The starting design is a nanobody against the cell division protein ZapA from the Bacteroidota/Chlorobiota group, modelled lying across the target's helices. Every structure and binding outcome here is computed, not measured.

Target: MQTITVQIHGSEYKLRGDDTTRIQEAAGIINEQMRFISSKAPTQPPATIAVLAALNTAELLIGEQERSRTELQDCARRLDGMAASIHELLEME

Starting design: EVQLVESGGGLVQAGGSLRLSCVASGITSGLGWMAWYRQPPGNERDWVATILKGVLAYADSVKGRFTVSRDNAKNTLYLQMNSLEPEDTATYYCWDRGRDIWGQGTLVTVSS

Modelled complex:
């Protein structure tokens, strides 16, 4: 368990975790999301900007999960094709 | 099945530039959540940059000098590295976070 300091939207946070490099990446993503939201809605309080950034990040995650699901369906179809090809080979022998 | 192959590494003098490529093969849904990491000699892997749809995030140590981009038609992720410093010497890895697949890495050596 390690402690790492990250900067998020101008504030410093001390976080504990096993994968400090992953924590740095997560902080980078949230930082950029807050920067983006802040540029679009500069009058919003920091807490509101944080919630909107979290919501946007969650929406991106949901989209990535959907993309992965579609790829698994394609993989299943390809495996069916491979099984058919193996079956044909075995019948030749 | 899915493979990532990095290229573009080499020896470069401080202040120079390099462009790294990461070519993904065996994918049908395109590049998704991708990242660049690097491992300096004798040290642990460090995060460099991430691209997730329109989100581009960079580690503080490379911000302003490195740019990540992608070419969806070629399923290729790029890392443009400018103003290189000796501290940038490392093996650079491409990571497909959604599939949890790493490339084998490309070595970048920055000399003084």
């Amino acid at each position: 368990m390690q402690t790492i300091t990250v900067q998020i939207h101008g504030s410093e946070y001390k976080l504990r975790g096993d994968d400090t490099t992953r924590i740095q990446e997560a902080a980078g993503i949230i930082n950029e999301q807050m920067r983006f939201i802040s540029s679009k809605a500069p009058t919003q309080p920091p807490a509101t900007i944080a919630v909107l950034a979290a919501l946007n990040t969650a929406e991106l995650l949901i989209g990535e999960q959907e993309r992965s699901r579609t790829e698994l369906q394609d993989c299943a179809r390809r495996l069916d094709g491979m099984a058919a090809s193996i079956h044909e080979l075995l019948e030749m022998e | 099945e899915v493979q990532l192959v990095e290229s573009g590494g080499g020896l470069v003098q401080a202040g120079g530039s390099l462009r790294l490529s990461c070519v993904a093969s065996g994918i049908t849904s395109g590049l998704g959540w991708m990242a660049w990491y690097r491992q300096p000699p004798g040290n642990e892997r460090d995060w460099v940059a991430t691209i997730l749809k329109g989100v581009l995030a960079y580690a503080d140590s490379v911000k302003g000098r490195f740019t990540v981009s992608r070419d969806n038609a070629k399923n290729t992720l790029y890392l443009q590295m400018n103003s290189l410093e000796p501290e940038d010497t490392a093996t650079y890895y491409c990571w497909d976070r959604g599939r949890d697949i790493w490339g084998q890495g490309t070595l970048v050596t920055v000399s003084s």

Numbering runs sequentially along each chain, not by an antibody scheme. The binder's framework residues Y37 and W47 rest around target E25, its CDR2 loop reaches target I29, E32 and L60, and CDR1 and CDR3 meet target R67 and E71. Each variant is built on, and compared with, the best design so far.

## Variant 1

Q: Binder W33 packs against target I29 and E64, and binder T50 hydrogen-bonds to target E25. If I introduce W33H and T50Y, does predicted binding go down?

A: Yes, it drops, and no reliable pose emerges. Histidine may cover too little surface, or tyrosine may crowd E25.

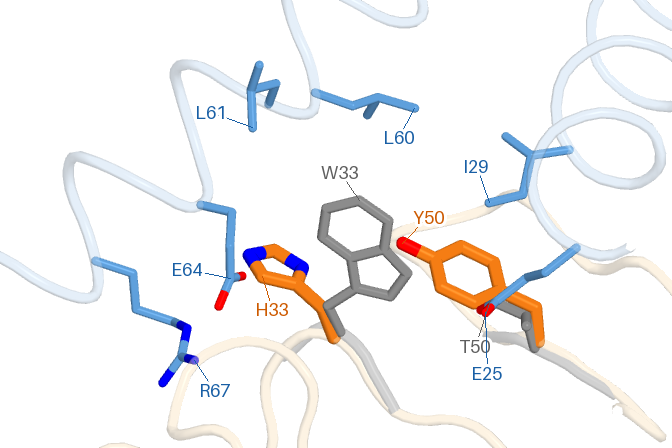
W33H and T50Y laid onto the earlier pose near target E25, I29 and E64, with old side chains gray, new ones orange and target residues blue. Dashes in these pictures mark polar contacts in a single prediction; the text counts only contacts that most of the models share.

## Variant 2

Q: Binder T50 still meets target E25, while binder A57 lies against target G28 and I29. Tighter or looser predicted binding after T50V and A57Q?

A: Looser, with the binder's placement uncertain. Valine lacks threonine's hydrogen-bonding hydroxyl, and glutamine may be too long here.

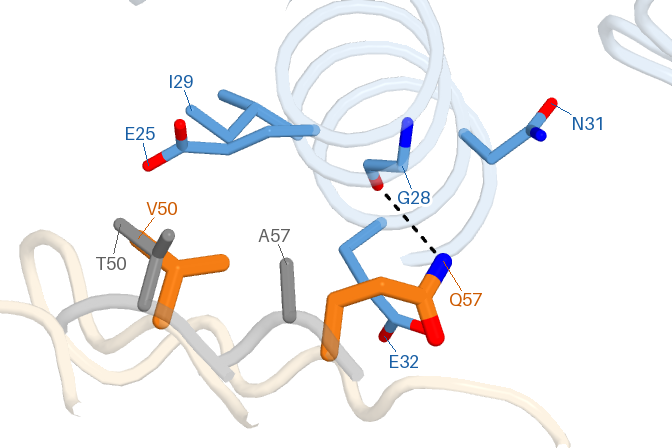
T50V and A57Q near target E25, G28 and I29.

## Variant 3

Q: Binder S29 hydrogen-bonds to target E71. Binder R99 forms a salt bridge with E71 but sits near the like-charged target R67. Are S29N and R99L predicted to help, hinder or neither?

A: They hinder, leaving no dependable pose. Disturbing both links to E71 together may be responsible.

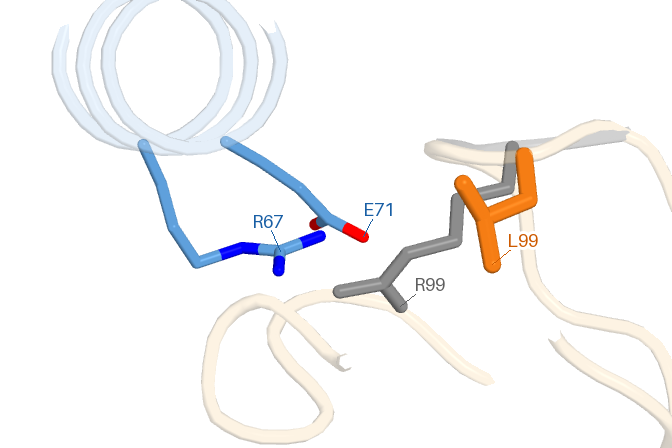
R99L laid onto the earlier pose beside target R67 and E71.

## Variant 4

Q: Binder G32 only grazes target E64 and R67, and binder A57 rests on target G28 and I29. Will G32Y and A57W let the binder engage more strongly in the model?

A: No, less strongly, and the pose is unresolved. Two very small residues become large rings, and either could push the surfaces apart.

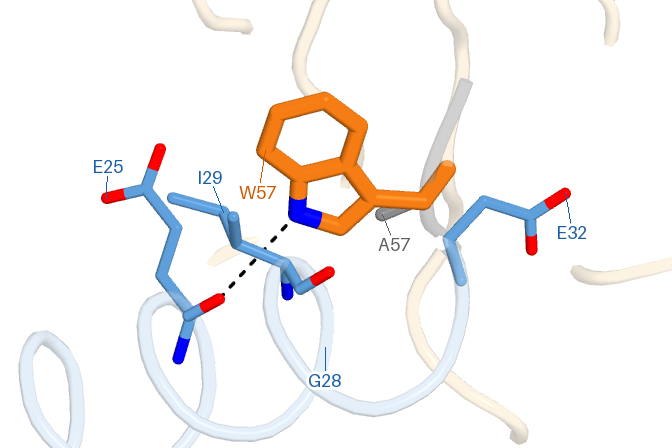
A57W near target G28 and I29.

## Variant 5

Q: Binder G30 hydrogen-bonds to target R67 through the backbone, close to binder G32's light contact. Do G30W and G32Y leave predicted binding unchanged?

A: No, it goes down, with no trustworthy placement. Glycine permits backbone shapes that other residues resist, and CDR1 may need them.

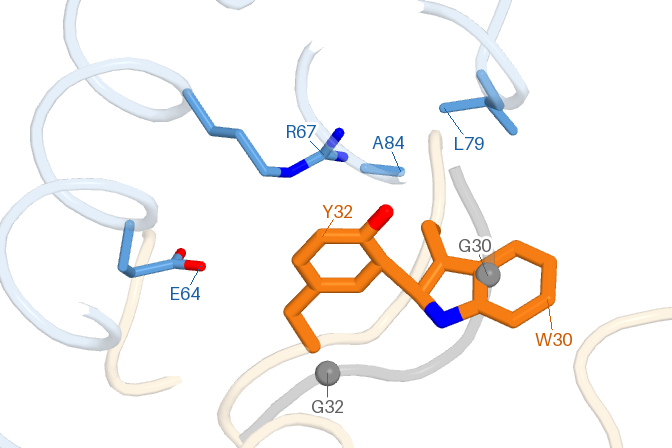
G30W and G32Y near target E64 and R67.

## Variant 6

Q: Binder S29 touches target R67 and E71, and binder V55 packs against target E32. Do S29K and V55H improve the modelled fit?

A: Yes, predicted binding improves, and both edits carry forward. K29 forms a salt bridge with target D74, packs along R67, T70 and E71, and makes backbone hydrogen bonds to R67 and E71. H55 hydrogen-bonds to target E32 and Q33 and reaches F36. Both seem to suit acidic surroundings, though their contributions cannot be separated.

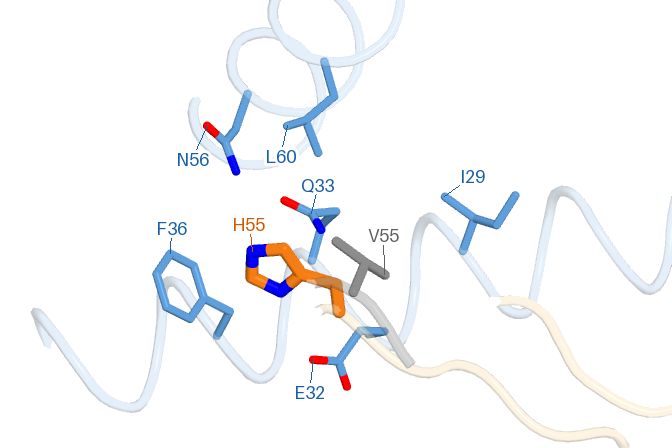
V55H near target E32, Q33 and F36.

## Variant 7

Q: Binder K29 now pairs with target D74, and binder H55 bonds to target E32 and Q33. If I introduce K29F and H55V, does predicted binding go down?

A: Yes, steeply, and the pose becomes unreliable. Neither replacement side chain can form those polar links, a likely explanation.

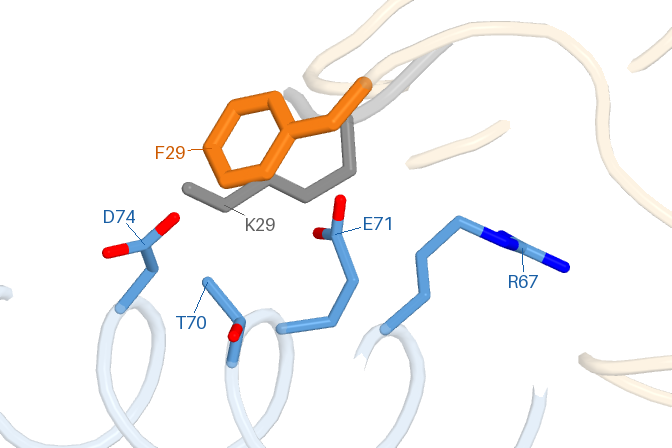
K29F near target R67, T70, E71 and D74.

## Variant 8

Q: Binder L52 packs against target L60 and E64, and binder R97 forms a salt bridge with target E25. Tighter or looser predicted binding after L52A and R97I?

A: Much looser, with no credible pose. Alanine offers less packing surface and isoleucine has no charge, so two supports probably disappear together.

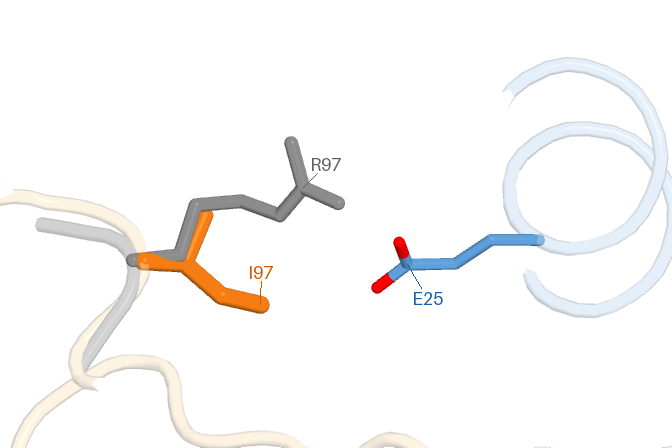
R97I laid onto the earlier pose beside target E25.

## Variant 9

Q: Binder L52 again lies on target L60 and E64, and binder R97 pairs with target E25 near the positive R22. What is the predicted verdict on L52Y and R97K: help, hindrance or neither?

A: A help, and both are kept. Y52 packs against target I29 and L60 and hydrogen-bonds to Q33 and the I29 backbone. Tyrosine's ring and hydroxyl seem suited to this partly greasy, partly polar patch. K97 retains the E25 salt bridge without the close approach to R22, which may ease repulsion.

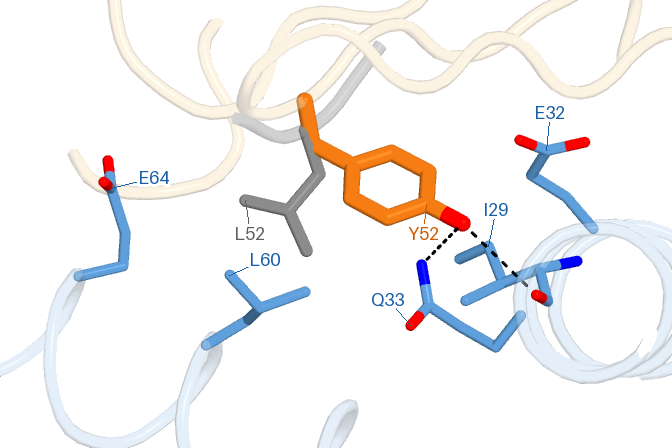
L52Y among target I29, Q33 and L60.

## Variant 10

Q: Binder T28 now hydrogen-bonds to target E71, while binder R99 pairs with E71 near target R67. Will T28N and R99L give stronger predicted engagement?

A: Yes, stronger, and both carry forward. N28 keeps a backbone bond to E71 and hydrogen-bonds to target D74, while L99 packs against target S68 and E71. Binder D96 gains a salt bridge with R67, although binder K29 loses its own with D74. Removing a positive charge near R67 may help, but R99L also appears in the weaker variant 3, so context seems to matter.

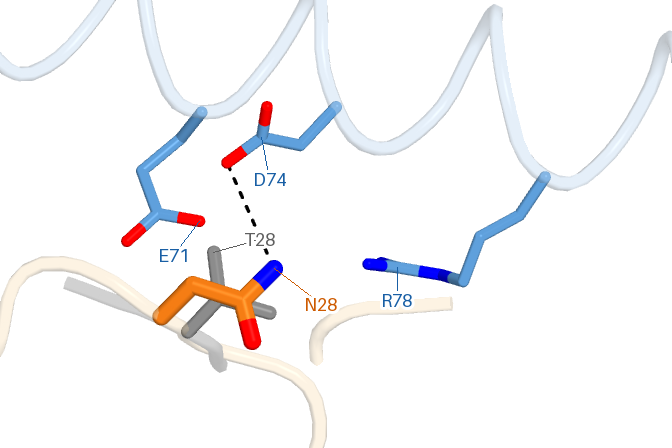
T28N near target E71, D74 and R78.

## Variant 11

Q: Binder G26 skims target E71 and R78, and binder G32 skims target E64 and R67. Do G26V and G32L leave predicted binding unchanged?

A: No, it falls sharply, and placement is uncertain. Such faint contacts explain little, but the loop's shape may depend on either glycine.

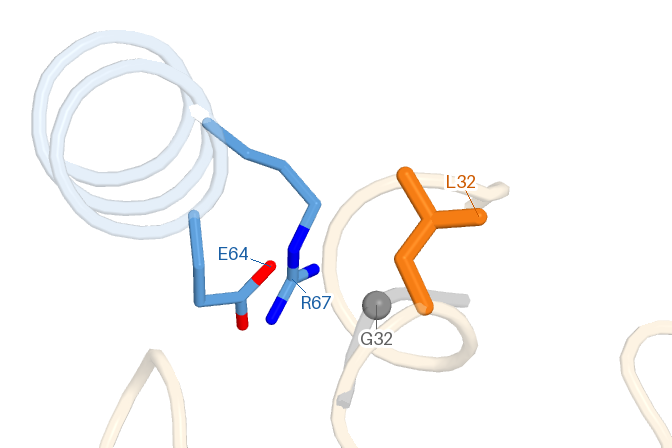
G32L laid onto the earlier pose beside target E64 and R67.

## Variant 12

Q: Binder G32 sits lightly by target E64 and R67, and binder A57 packs against target G28. Do G32P and A57G improve the modelled fit?

A: No, predicted binding worsens greatly, with no reliable pose. Proline restricts the backbone and glycine removes a packing methyl group, so added bulk may not be the only hazard.

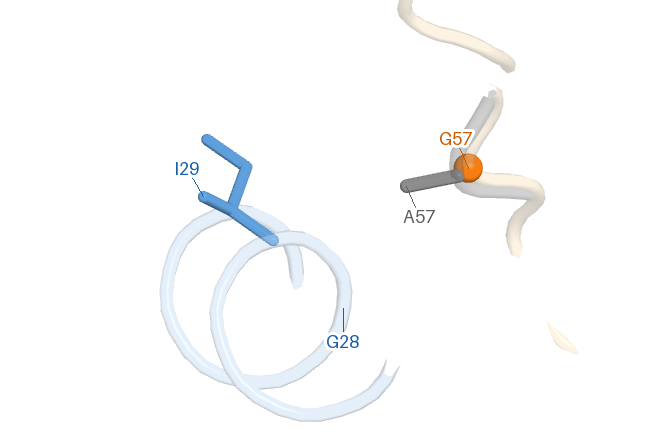
A57G laid onto the earlier pose near target G28 and I29.

## Variant 13

Q: Binder G30 has its backbone bond to target R67, which binder G32 just brushes. If I introduce G30P and G32A, does predicted binding go down?

A: Yes, by a lot. P30 loses that bond, and A32 remains a marginal contact. Binder N28 and K29 also lose their backbone bonds to target E71, suggesting that the loop shifts.

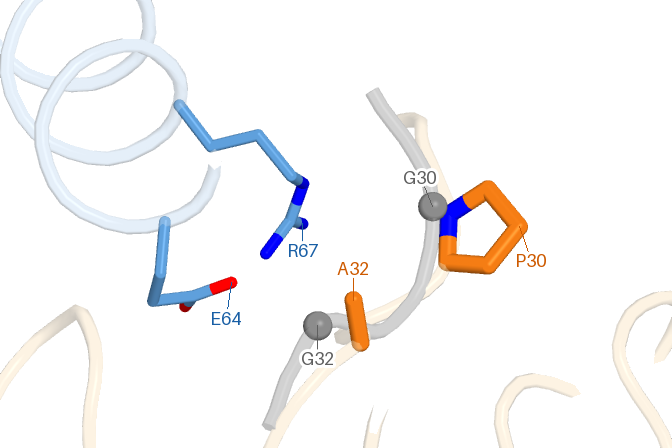
G30P and G32A beside target E64 and R67.

## Variant 14

Q: Binder N28 bonds to target E71 and D74, while binder L31 scarcely meets target R67. Tighter or looser predicted binding after N28Y and L31Y?

A: Far looser, and the pose is unsettled. A tyrosine at 28 may be unable to reproduce asparagine's short reach to D74, though L31Y could contribute.

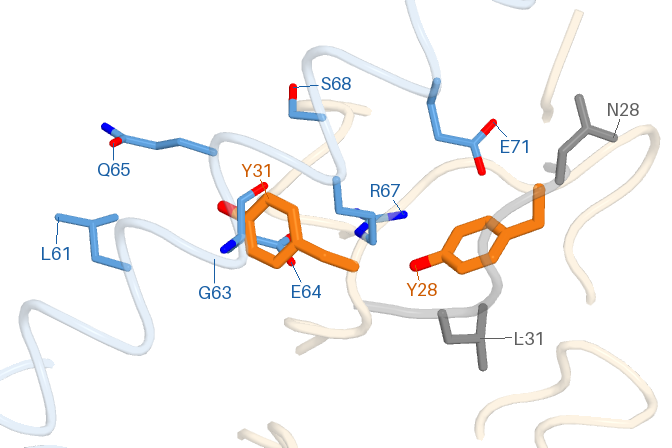
N28Y and L31Y laid onto the earlier pose near target E64, R67 and E71.

## Variant 15

Q: Binder I27 grazes target E71. Binder D96 pairs with target R67, close to the like-charged E64. Are I27N and D96E predicted to help, hinder or neither?

A: They hinder severely, leaving no dependable pose. The longer glutamate may misplace its charge, or a polar residue at 27 may unsettle the loop.

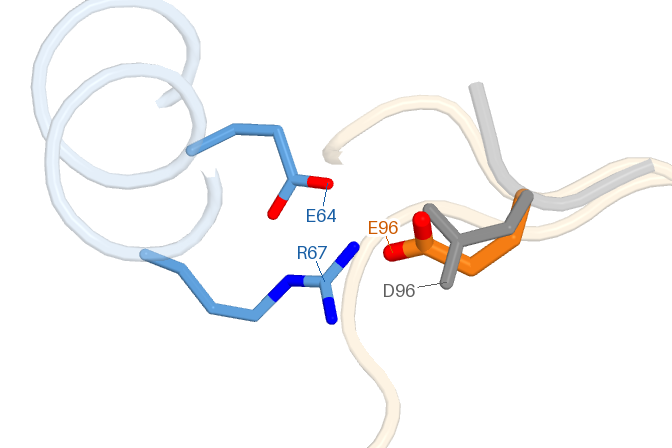
D96E laid onto the earlier pose near target E64 and R67.

## Variant 16

Q: Binder I27 and L31 make only glancing contact with target E71 and R67, respectively. Will I27Y and L31F give stronger predicted engagement?

A: No, about the same, and neither is kept. Both rings stay at the fringe of the interface, which probably explains why they are tolerated yet add little.

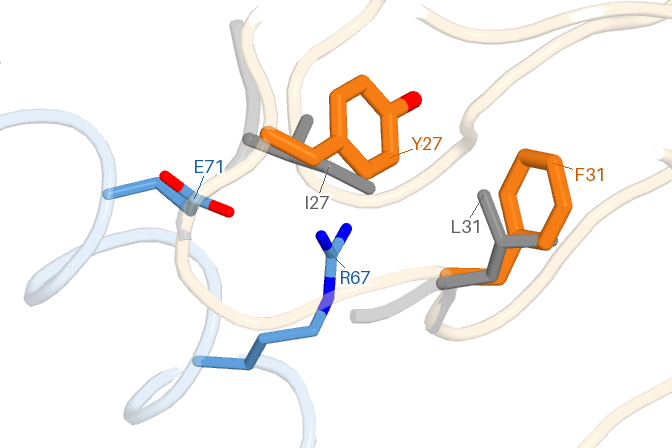
I27Y and L31F near target R67 and E71.

## Variant 17

Q: Binder G30 bonds to target R67 through the backbone, and binder G32 brushes target E64 and R67. Do G30H and G32W leave predicted binding unchanged?

A: No, it drops steeply, with no trustworthy placement. Losing both glycines again plausibly distorts CDR1.

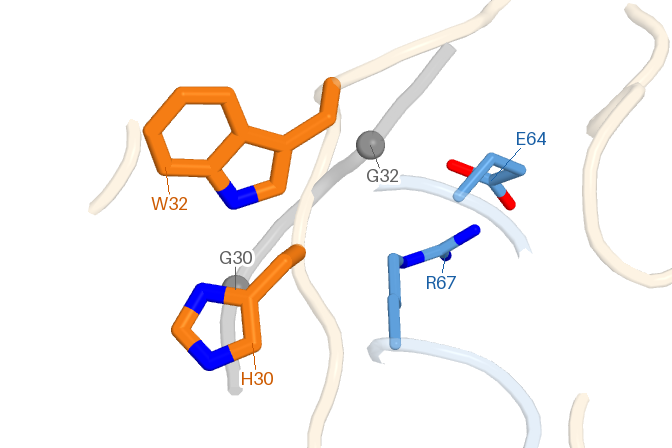
G30H and G32W beside target E64 and R67.

## What the target asks of a binder

The overall best is variant 10, carrying T28N, S29K, L52Y, V55H, R97K and R99L. It has a confidently modelled interface and far better predicted binding than the start.

Final design: EVQLVESGGGLVQAGGSLRLSCVASGINKGLGWMAWYRQPPGNERDWVATIYKGHLAYADSVKGRFTVSRDNAKNTLYLQMNSLEPEDTATYYCWDKGLDIWGQGTLVTVSS

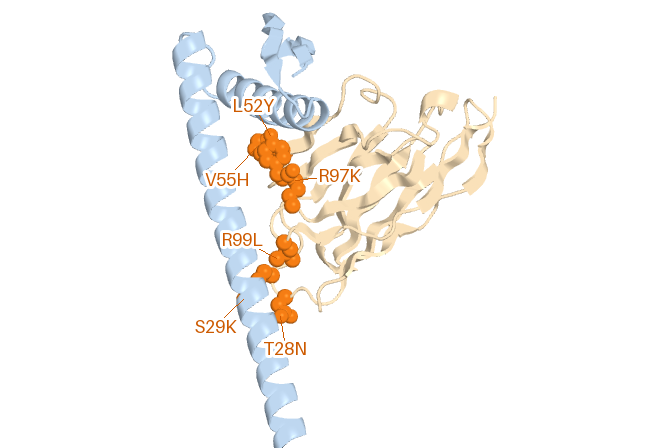
The whole final complex, with the target pale blue, the binder pale orange and side chains that differ from the start as orange spheres.

Because edits come in pairs, individual preferences remain inferences. Around target E25, the predictions favor hydrogen-bonding groups at binder Y37 and T50, a positive charge at 97, and the broad ring of W47 alongside. Across target I29, E32, Q33, F36 and L60, they favor rings that both pack and hydrogen-bond, as binder Y52 and H55 do, with binder W33 covering L60 and E64.

Along target R67 to D74, they favor a compact polar residue at binder 28, lysine at 29, aspartate at 96 and, in this setting, leucine at 99. Backbone bonds from binder 28 to 30 and G98 complete that side.

The predictions argue against replacing binder G30, G32 or A57, since every variant that does so fares worse, and against stripping polar partners from target E25, E32 and D74. Extra aromatic bulk at binder 27 and 31 brings no predicted gain.